Substitutions in a minibinder against a DUF3037 domain-containing protein

The target was a DUF3037 domain-containing protein from Gammaproteobacteria.

Target sequence: MKNLVRYSVIRFMPFAETQEFANVGIVIHAPHIGSVLFKLANKRFSRVTQFFDDLDGQLYANAIEMFWHELQRVQDFAKNMRGKELAAFMDEVTRQREGFLTFSETAVLLTSESLETVLEMLFQQYVGRSFNTKEHRETLRVLI

Starting binder sequence: MSAREEFKRLLREPAVNLSLLVAVFELIGDPGLSVEEVIKEFPNFSPRQRELLRRIIRVYRRIKEEERQ

All structures, and all verdicts on whether a substitution strengthened, weakened or maintained binding, were computed rather than measured.

1. The first design combined F25G and E26R in binder helix 2, where F25 had rested against target F77 and F89, and E26 against F77. It was predicted to bind far worse, and no reliable complex was obtained. Glycine removes the aromatic ring and tends to destabilize helices, making it a likely cause, although the charge reversal may have contributed.

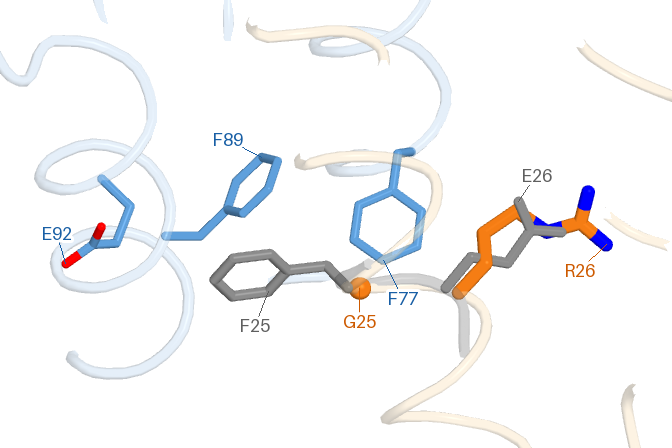
F25G and E26R overlaid on the parent's pose near target F77, F89 and E92, with old side chains gray, new ones orange and target residues blue. These views use one predicted model apiece and draw its polar contacts as dashes; only those that persist from model to model count as bonds in the text.

2. L21Y and F25Y placed two tyrosines in helix 2 of the starting sequence. Binder L21 had contacted target E92 and V93, while F25 had met F77 and F89. The pair was predicted to be harmful, and the binder's placement became uncertain. Tyrosine may have been too bulky for the space that leucine filled, but the two effects could not be separated.

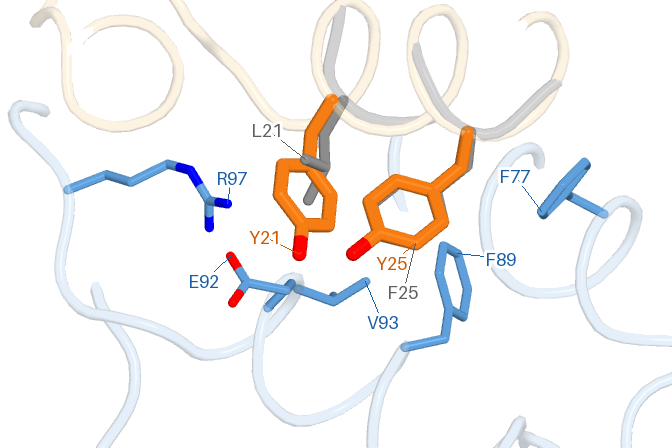
L21Y and F25Y overlaid on the parent's pose, with target F77, F89, E92, V93 and R97.

3. R12M in helix 1 was paired with S19R in helix 2. Binder R12 had formed a salt bridge with target E92 and lain against the like-charged R95, while S19 had grazed target E70 and R73. The substitutions were expected to reduce affinity, and gave no dependable binding position. Losing the salt bridge and crowding the serine's site were both plausible causes.

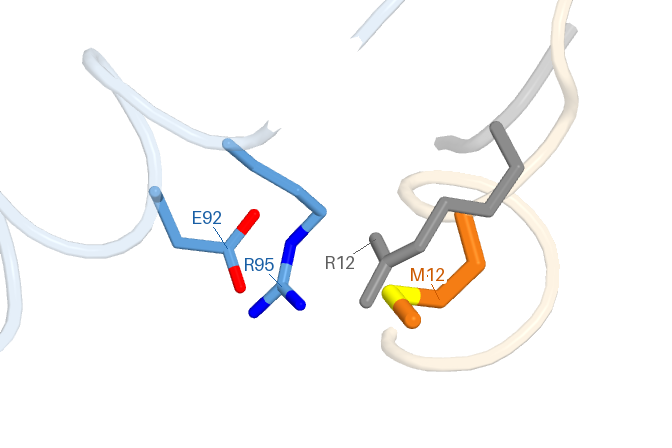
R12M beside target E92 and R95.

4. G29K added a side chain at a helix 2 position that had made no consistent contact with the target. The modelled interface improved, and this design became the parent sequence. The new lysine formed a salt bridge with target E85. Its long, positive side chain probably helped by reaching an acidic partner that glycine could not, and lysine also suits a helix better.

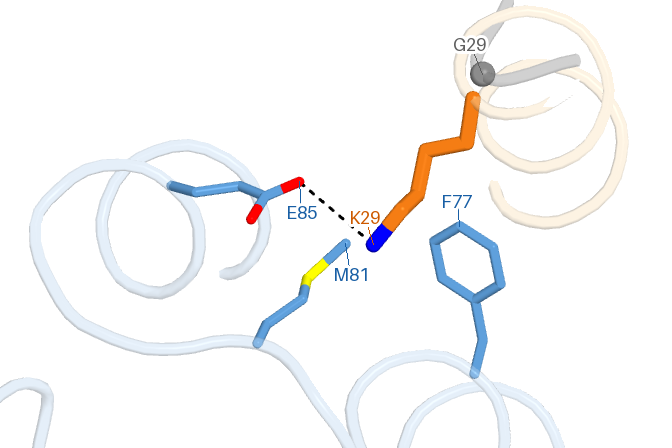
G29K with target F77, M81 and E85.

5. The next design joined F25Y in helix 2 to E41D in helix 3. In the parent sequence, F25 had touched target F77, F89 and E92, and E41 had only brushed target R73. The pair was predicted to be beneficial, and both substitutions were carried forward. Y25 stayed against the two target phenylalanines but left E92, while D41 remained marginal to R73. These contacts did not explain the gain, although the tolerance of Y25 pointed to L21Y as the problem in design 2.

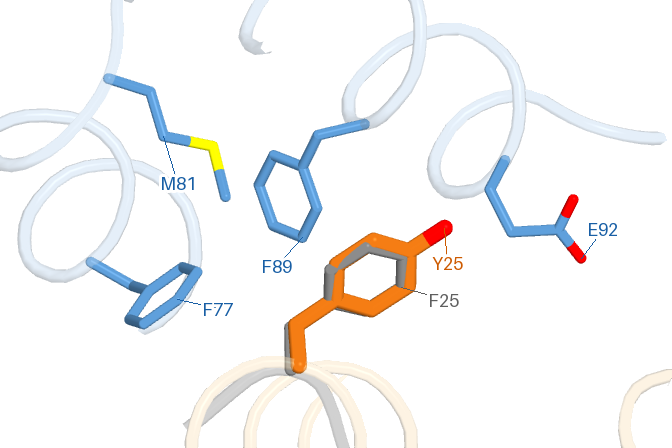
F25Y with target F77, M81, F89 and E92.

6. V16Q and N17K altered the binder loop before helix 2. V16 had lightly touched target R97, and N17 had lain against target E70 and hydrogen-bonded to it. The design was predicted to bind worse. Q16 remained peripheral, and K17 touched E70 without the hydrogen bond. An opposite charge was apparently no substitute for a well-placed amide, though an effect of Q16 could not be excluded.

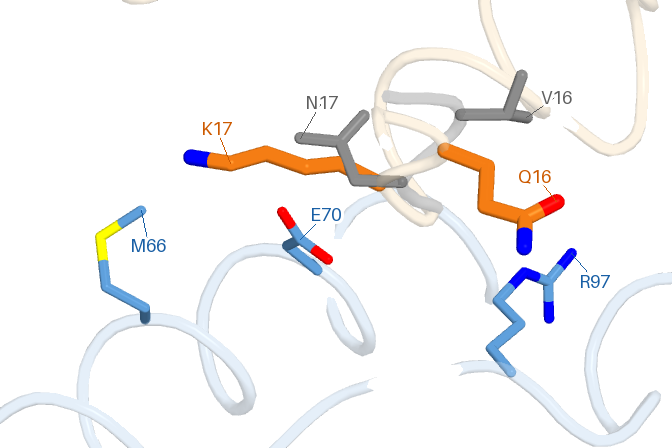
V16Q and N17K with target M66, E70 and R97.

7. V16A and F42Y changed two binder loop residues, the first at the fringe of target R97 and the second resting on target R73. The combination was predicted to be neutral, so the parent sequence was retained. Y42 kept the contact with R73 and added a hydrogen bond, and binder L11 gained a backbone hydrogen bond to target R95. Such bonds may have brought little net benefit because polar groups give up bonds to water in forming them.

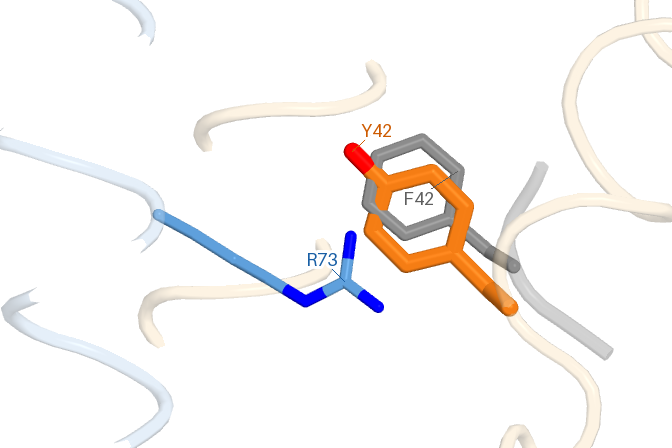
F42Y beside target R73.

8. N17H alone replaced the loop asparagine that had hydrogen-bonded to target E70. The substitution was predicted to be deleterious. Histidine scarcely reached E70 and made no hydrogen bond to it. Although histidine can donate such a bond, its larger, rigid ring probably could not present a donor where asparagine had.

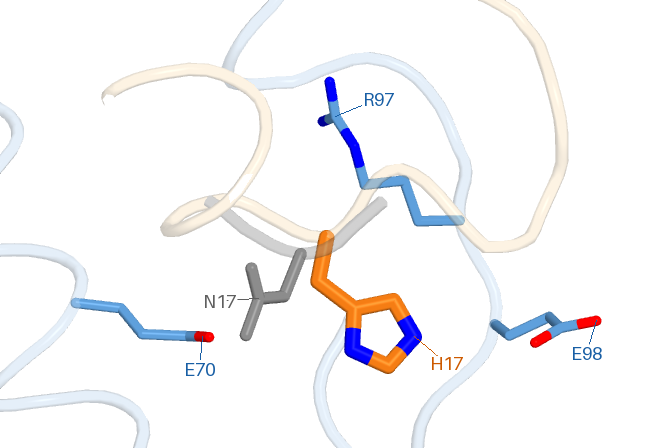
N17H with target E70, R97 and E98.

9. N17L in the loop was combined with V22F in helix 2. Binder N17 had bonded to target E70, and V22 had sat among target R73, V74 and F77. The design was expected to reduce affinity sharply, and the binder could not be placed with confidence. Leucine's side chain cannot form a hydrogen bond, and phenylalanine may have overfilled the valine's site, so either could have been responsible.

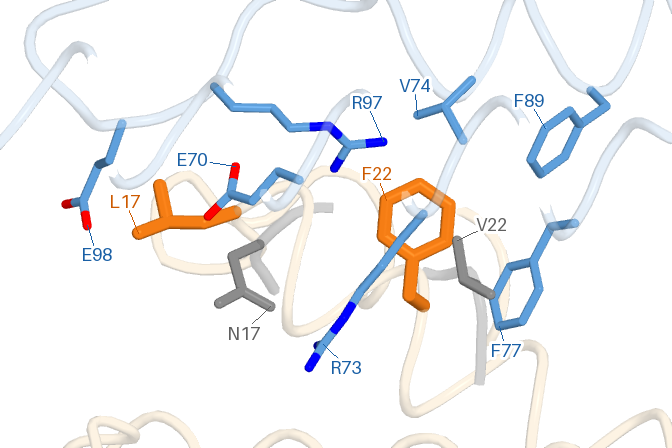
N17L and V22F with target residues including E70, R73, V74 and F77.

10. L18Y and V22F introduced two aromatic rings a turn apart in helix 2. Binder L18 had nestled against target F67, E70, V74 and V93, and V22 against R73, V74 and F77. The pair was predicted to be very harmful, and no convincing complex emerged. This largely hydrophobic surface probably lacked room for both rings.

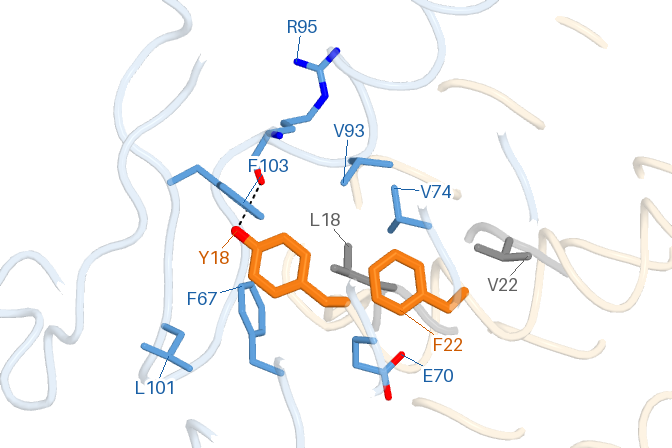
L18Y and V22F with target residues including F67, E70, V74, V93 and F103.

11. L21K in helix 2 accompanied the loop substitution F42M. Binder L21 had leaned on target E92 and V93, and F42 on target R73. The modelled interface deteriorated. The binder adopted a different position, with M42 against target V108, L109 and L110, and K21 just reaching target L143. Placing a charge beside the nonpolar V93 may have disfavored the original arrangement, as may the loss of the ring at binder position 42.

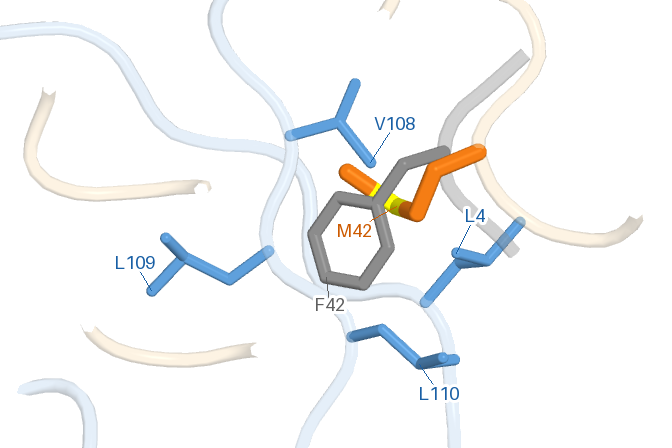
F42M with target L4, V108, L109 and L110, the parent binder overlaid on the variant's pose.

12. S19R was then made alone, at the helix 2 serine that had skimmed target E70 and R73. This design was predicted to bind much worse. R19 lay against E70, while binder N17 lost both its hydrogen bond and its close contact with that glutamate. The long arginine appeared to have displaced a more useful interaction than it supplied.

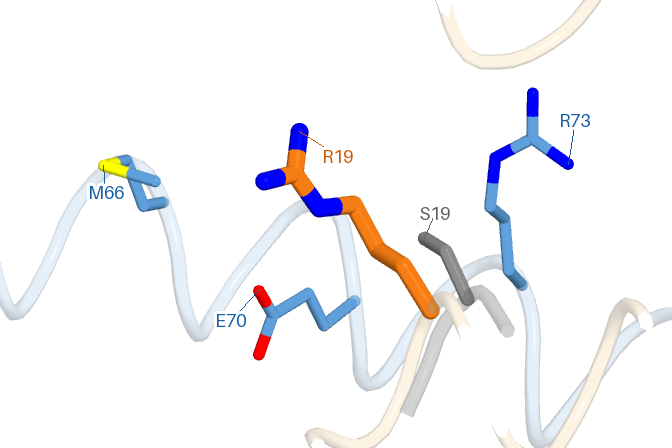
S19R with target M66, E70 and R73.

13. S19R was also paired with Y25F, which restored the original ring in helix 2. Binder S19 had been at the edge of target E70 and R73, and Y25 had contacted target F77 and F89. The pair was predicted to be strongly deleterious. R19 formed a salt bridge with E70, and F25 added target E92 to its aromatic contacts, but binder N17 again lost its hold on E70. The resemblance to design 12 suggested that arginine was the main liability, even with a salt bridge.

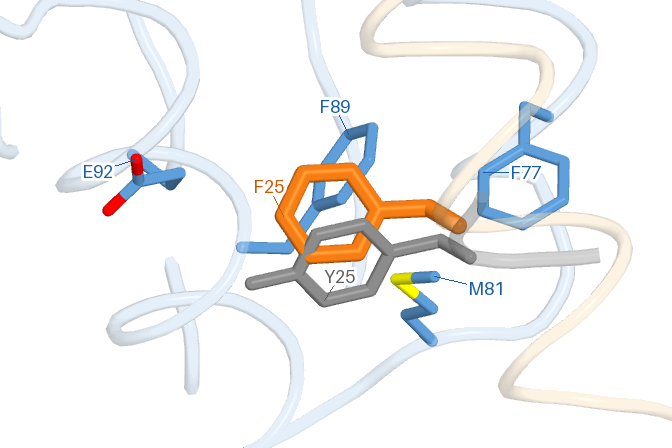
Y25F with target F77, M81, F89 and E92.

14. P14L in the first loop and D41N in helix 3 replaced binder residues that had made only glancing contacts, with target E98 and R73 respectively. The modelled interface deteriorated severely. Neither new residue held a steady contact. Elsewhere, binder L11 met target E92, S19 hydrogen-bonded to target E70, and E26 formed a salt bridge with target R73, but binder N17 and F42 lost their contacts with E70 and R73. Removing a rigid proline or a negative charge may have shifted the binder unfavorably.

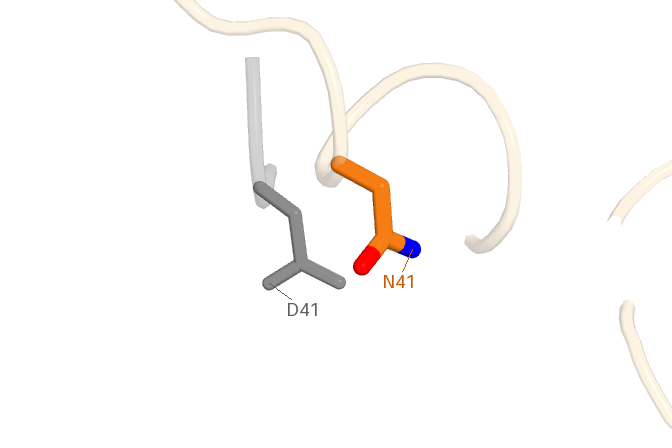
D41N, with the parent binder overlaid on the variant's pose and no target residue near enough to be drawn.

15. V22E put an acidic side chain in helix 2, where valine had fitted against target R73, V74 and F77. It was expected to reduce affinity greatly, and no trustworthy binding position was found. The cost of burying a carboxylate beside V74 and F77 probably outweighed any attraction to R73.

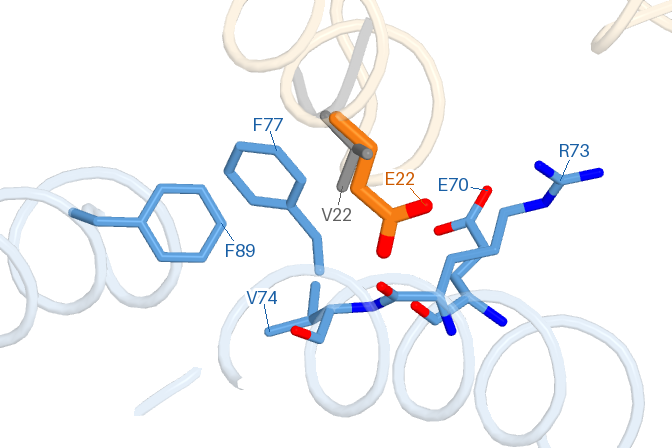
V22E overlaid on the parent's pose, with target E70, R73, V74, F77 and F89.

16. L18I and E26K both fell in helix 2. Binder L18 had contacted target F67, E70, V74 and V93, and E26 had lain along target F77. The pair was expected to enhance affinity, and the design became the parent sequence. I18 exchanged V74 for target F103 and gained a backbone hydrogen bond to E70, while K26 stayed on F77. Binder S19 gained backbone and side-chain hydrogen bonds to E70, and N17 kept its own bond despite looser contact. The branching of isoleucine may have seated the start of the helix better over E70, but the charge reversal could also have contributed.

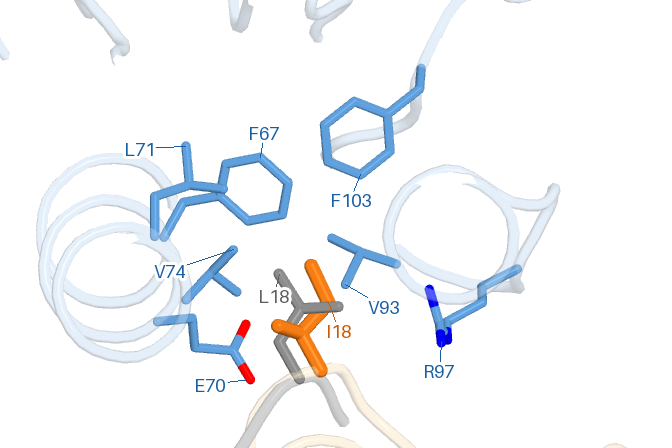
L18I with target residues including F67, E70, V74, V93 and F103.

17. P14Q replaced the loop proline, which had no lasting target contact in the new parent sequence. It was predicted to be harmless but brought no clear gain, and was not kept. Q14 hydrogen-bonded to target E98, while binder I18 lost its backbone bond to target E70, so the two effects may have cancelled. Proline itself thus seemed dispensable, at least in this background.

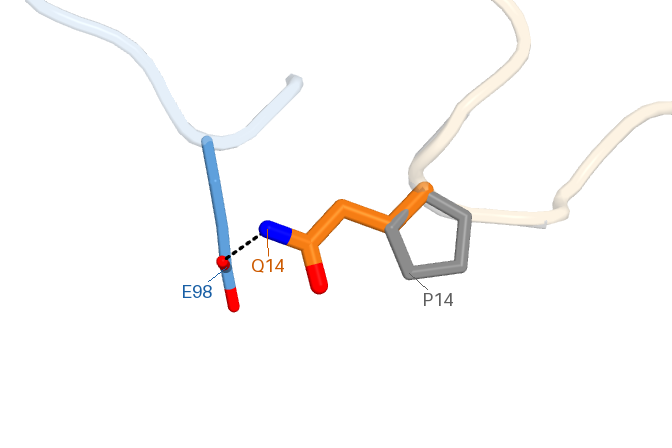
P14Q beside target E98.

18. I18M and L21M placed two methionines in helix 2. Binder I18 had touched target F67, E70, V93 and F103, and L21 had touched E92 and V93. The design was predicted to bind worse. Both methionines preserved the earlier contacts, M18 also reached target L71 and V74, and binder V22 reached target F89. The contacts therefore did not explain the loss, which may have reflected the cost of ordering two flexible side chains.

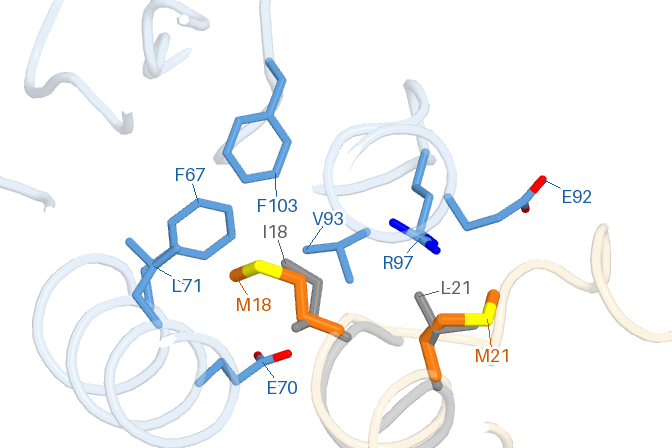
I18M and L21M with target residues including F67, L71, E92, V93 and F103.

The best design overall was design 16, which carried L18I, F25Y, E26K, G29K and E41D. It was predicted to bind far better than the starting sequence, and its interface was modelled with confidence.

Final binder sequence: MSAREEFKRLLREPAVNISLLVAVYKLIKDPGLSVEEVIKDFPNFSPRQRELLRRIIRVYRRIKEEERQ

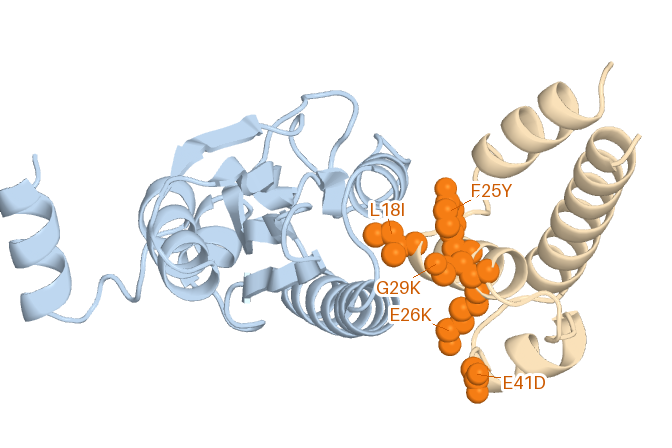
The whole final complex, with the target pale blue, the binder pale orange and the side chains that differ from the start as orange spheres.

The predictions favored a binder whose helix 2 covered the hydrophobic surface formed by target F67, V74, F77, F89, V93 and F103. This called for branched aliphatic side chains at binder positions 18, 21 and 22 (isoleucine, leucine and valine in the best design) and an aromatic ring at 25. Around that core, the models favored asparagine at 17 and a small serine at 19 for hydrogen bonds to target E70, and lysine at 29 for a salt bridge with target E85. Binder R12 paired with target E92, K26 lay on target F77, and D41 and an aromatic residue at 42 engaged target R73, although their separate contributions were not established.

The predictions argued against histidine at binder position 17, arginine at 19 and glutamate at 22, each of which was unfavorable alone. Paired substitutions also cautioned against lysine or leucine at 17, large rings at 18, 21 or 22, methionines at 18 and 21, lysine at 21, glycine at 25, and P14L together with D41N. Added contacts were a poor guide to predicted affinity, especially when they cost the hydrogen bond between binder N17 and target E70.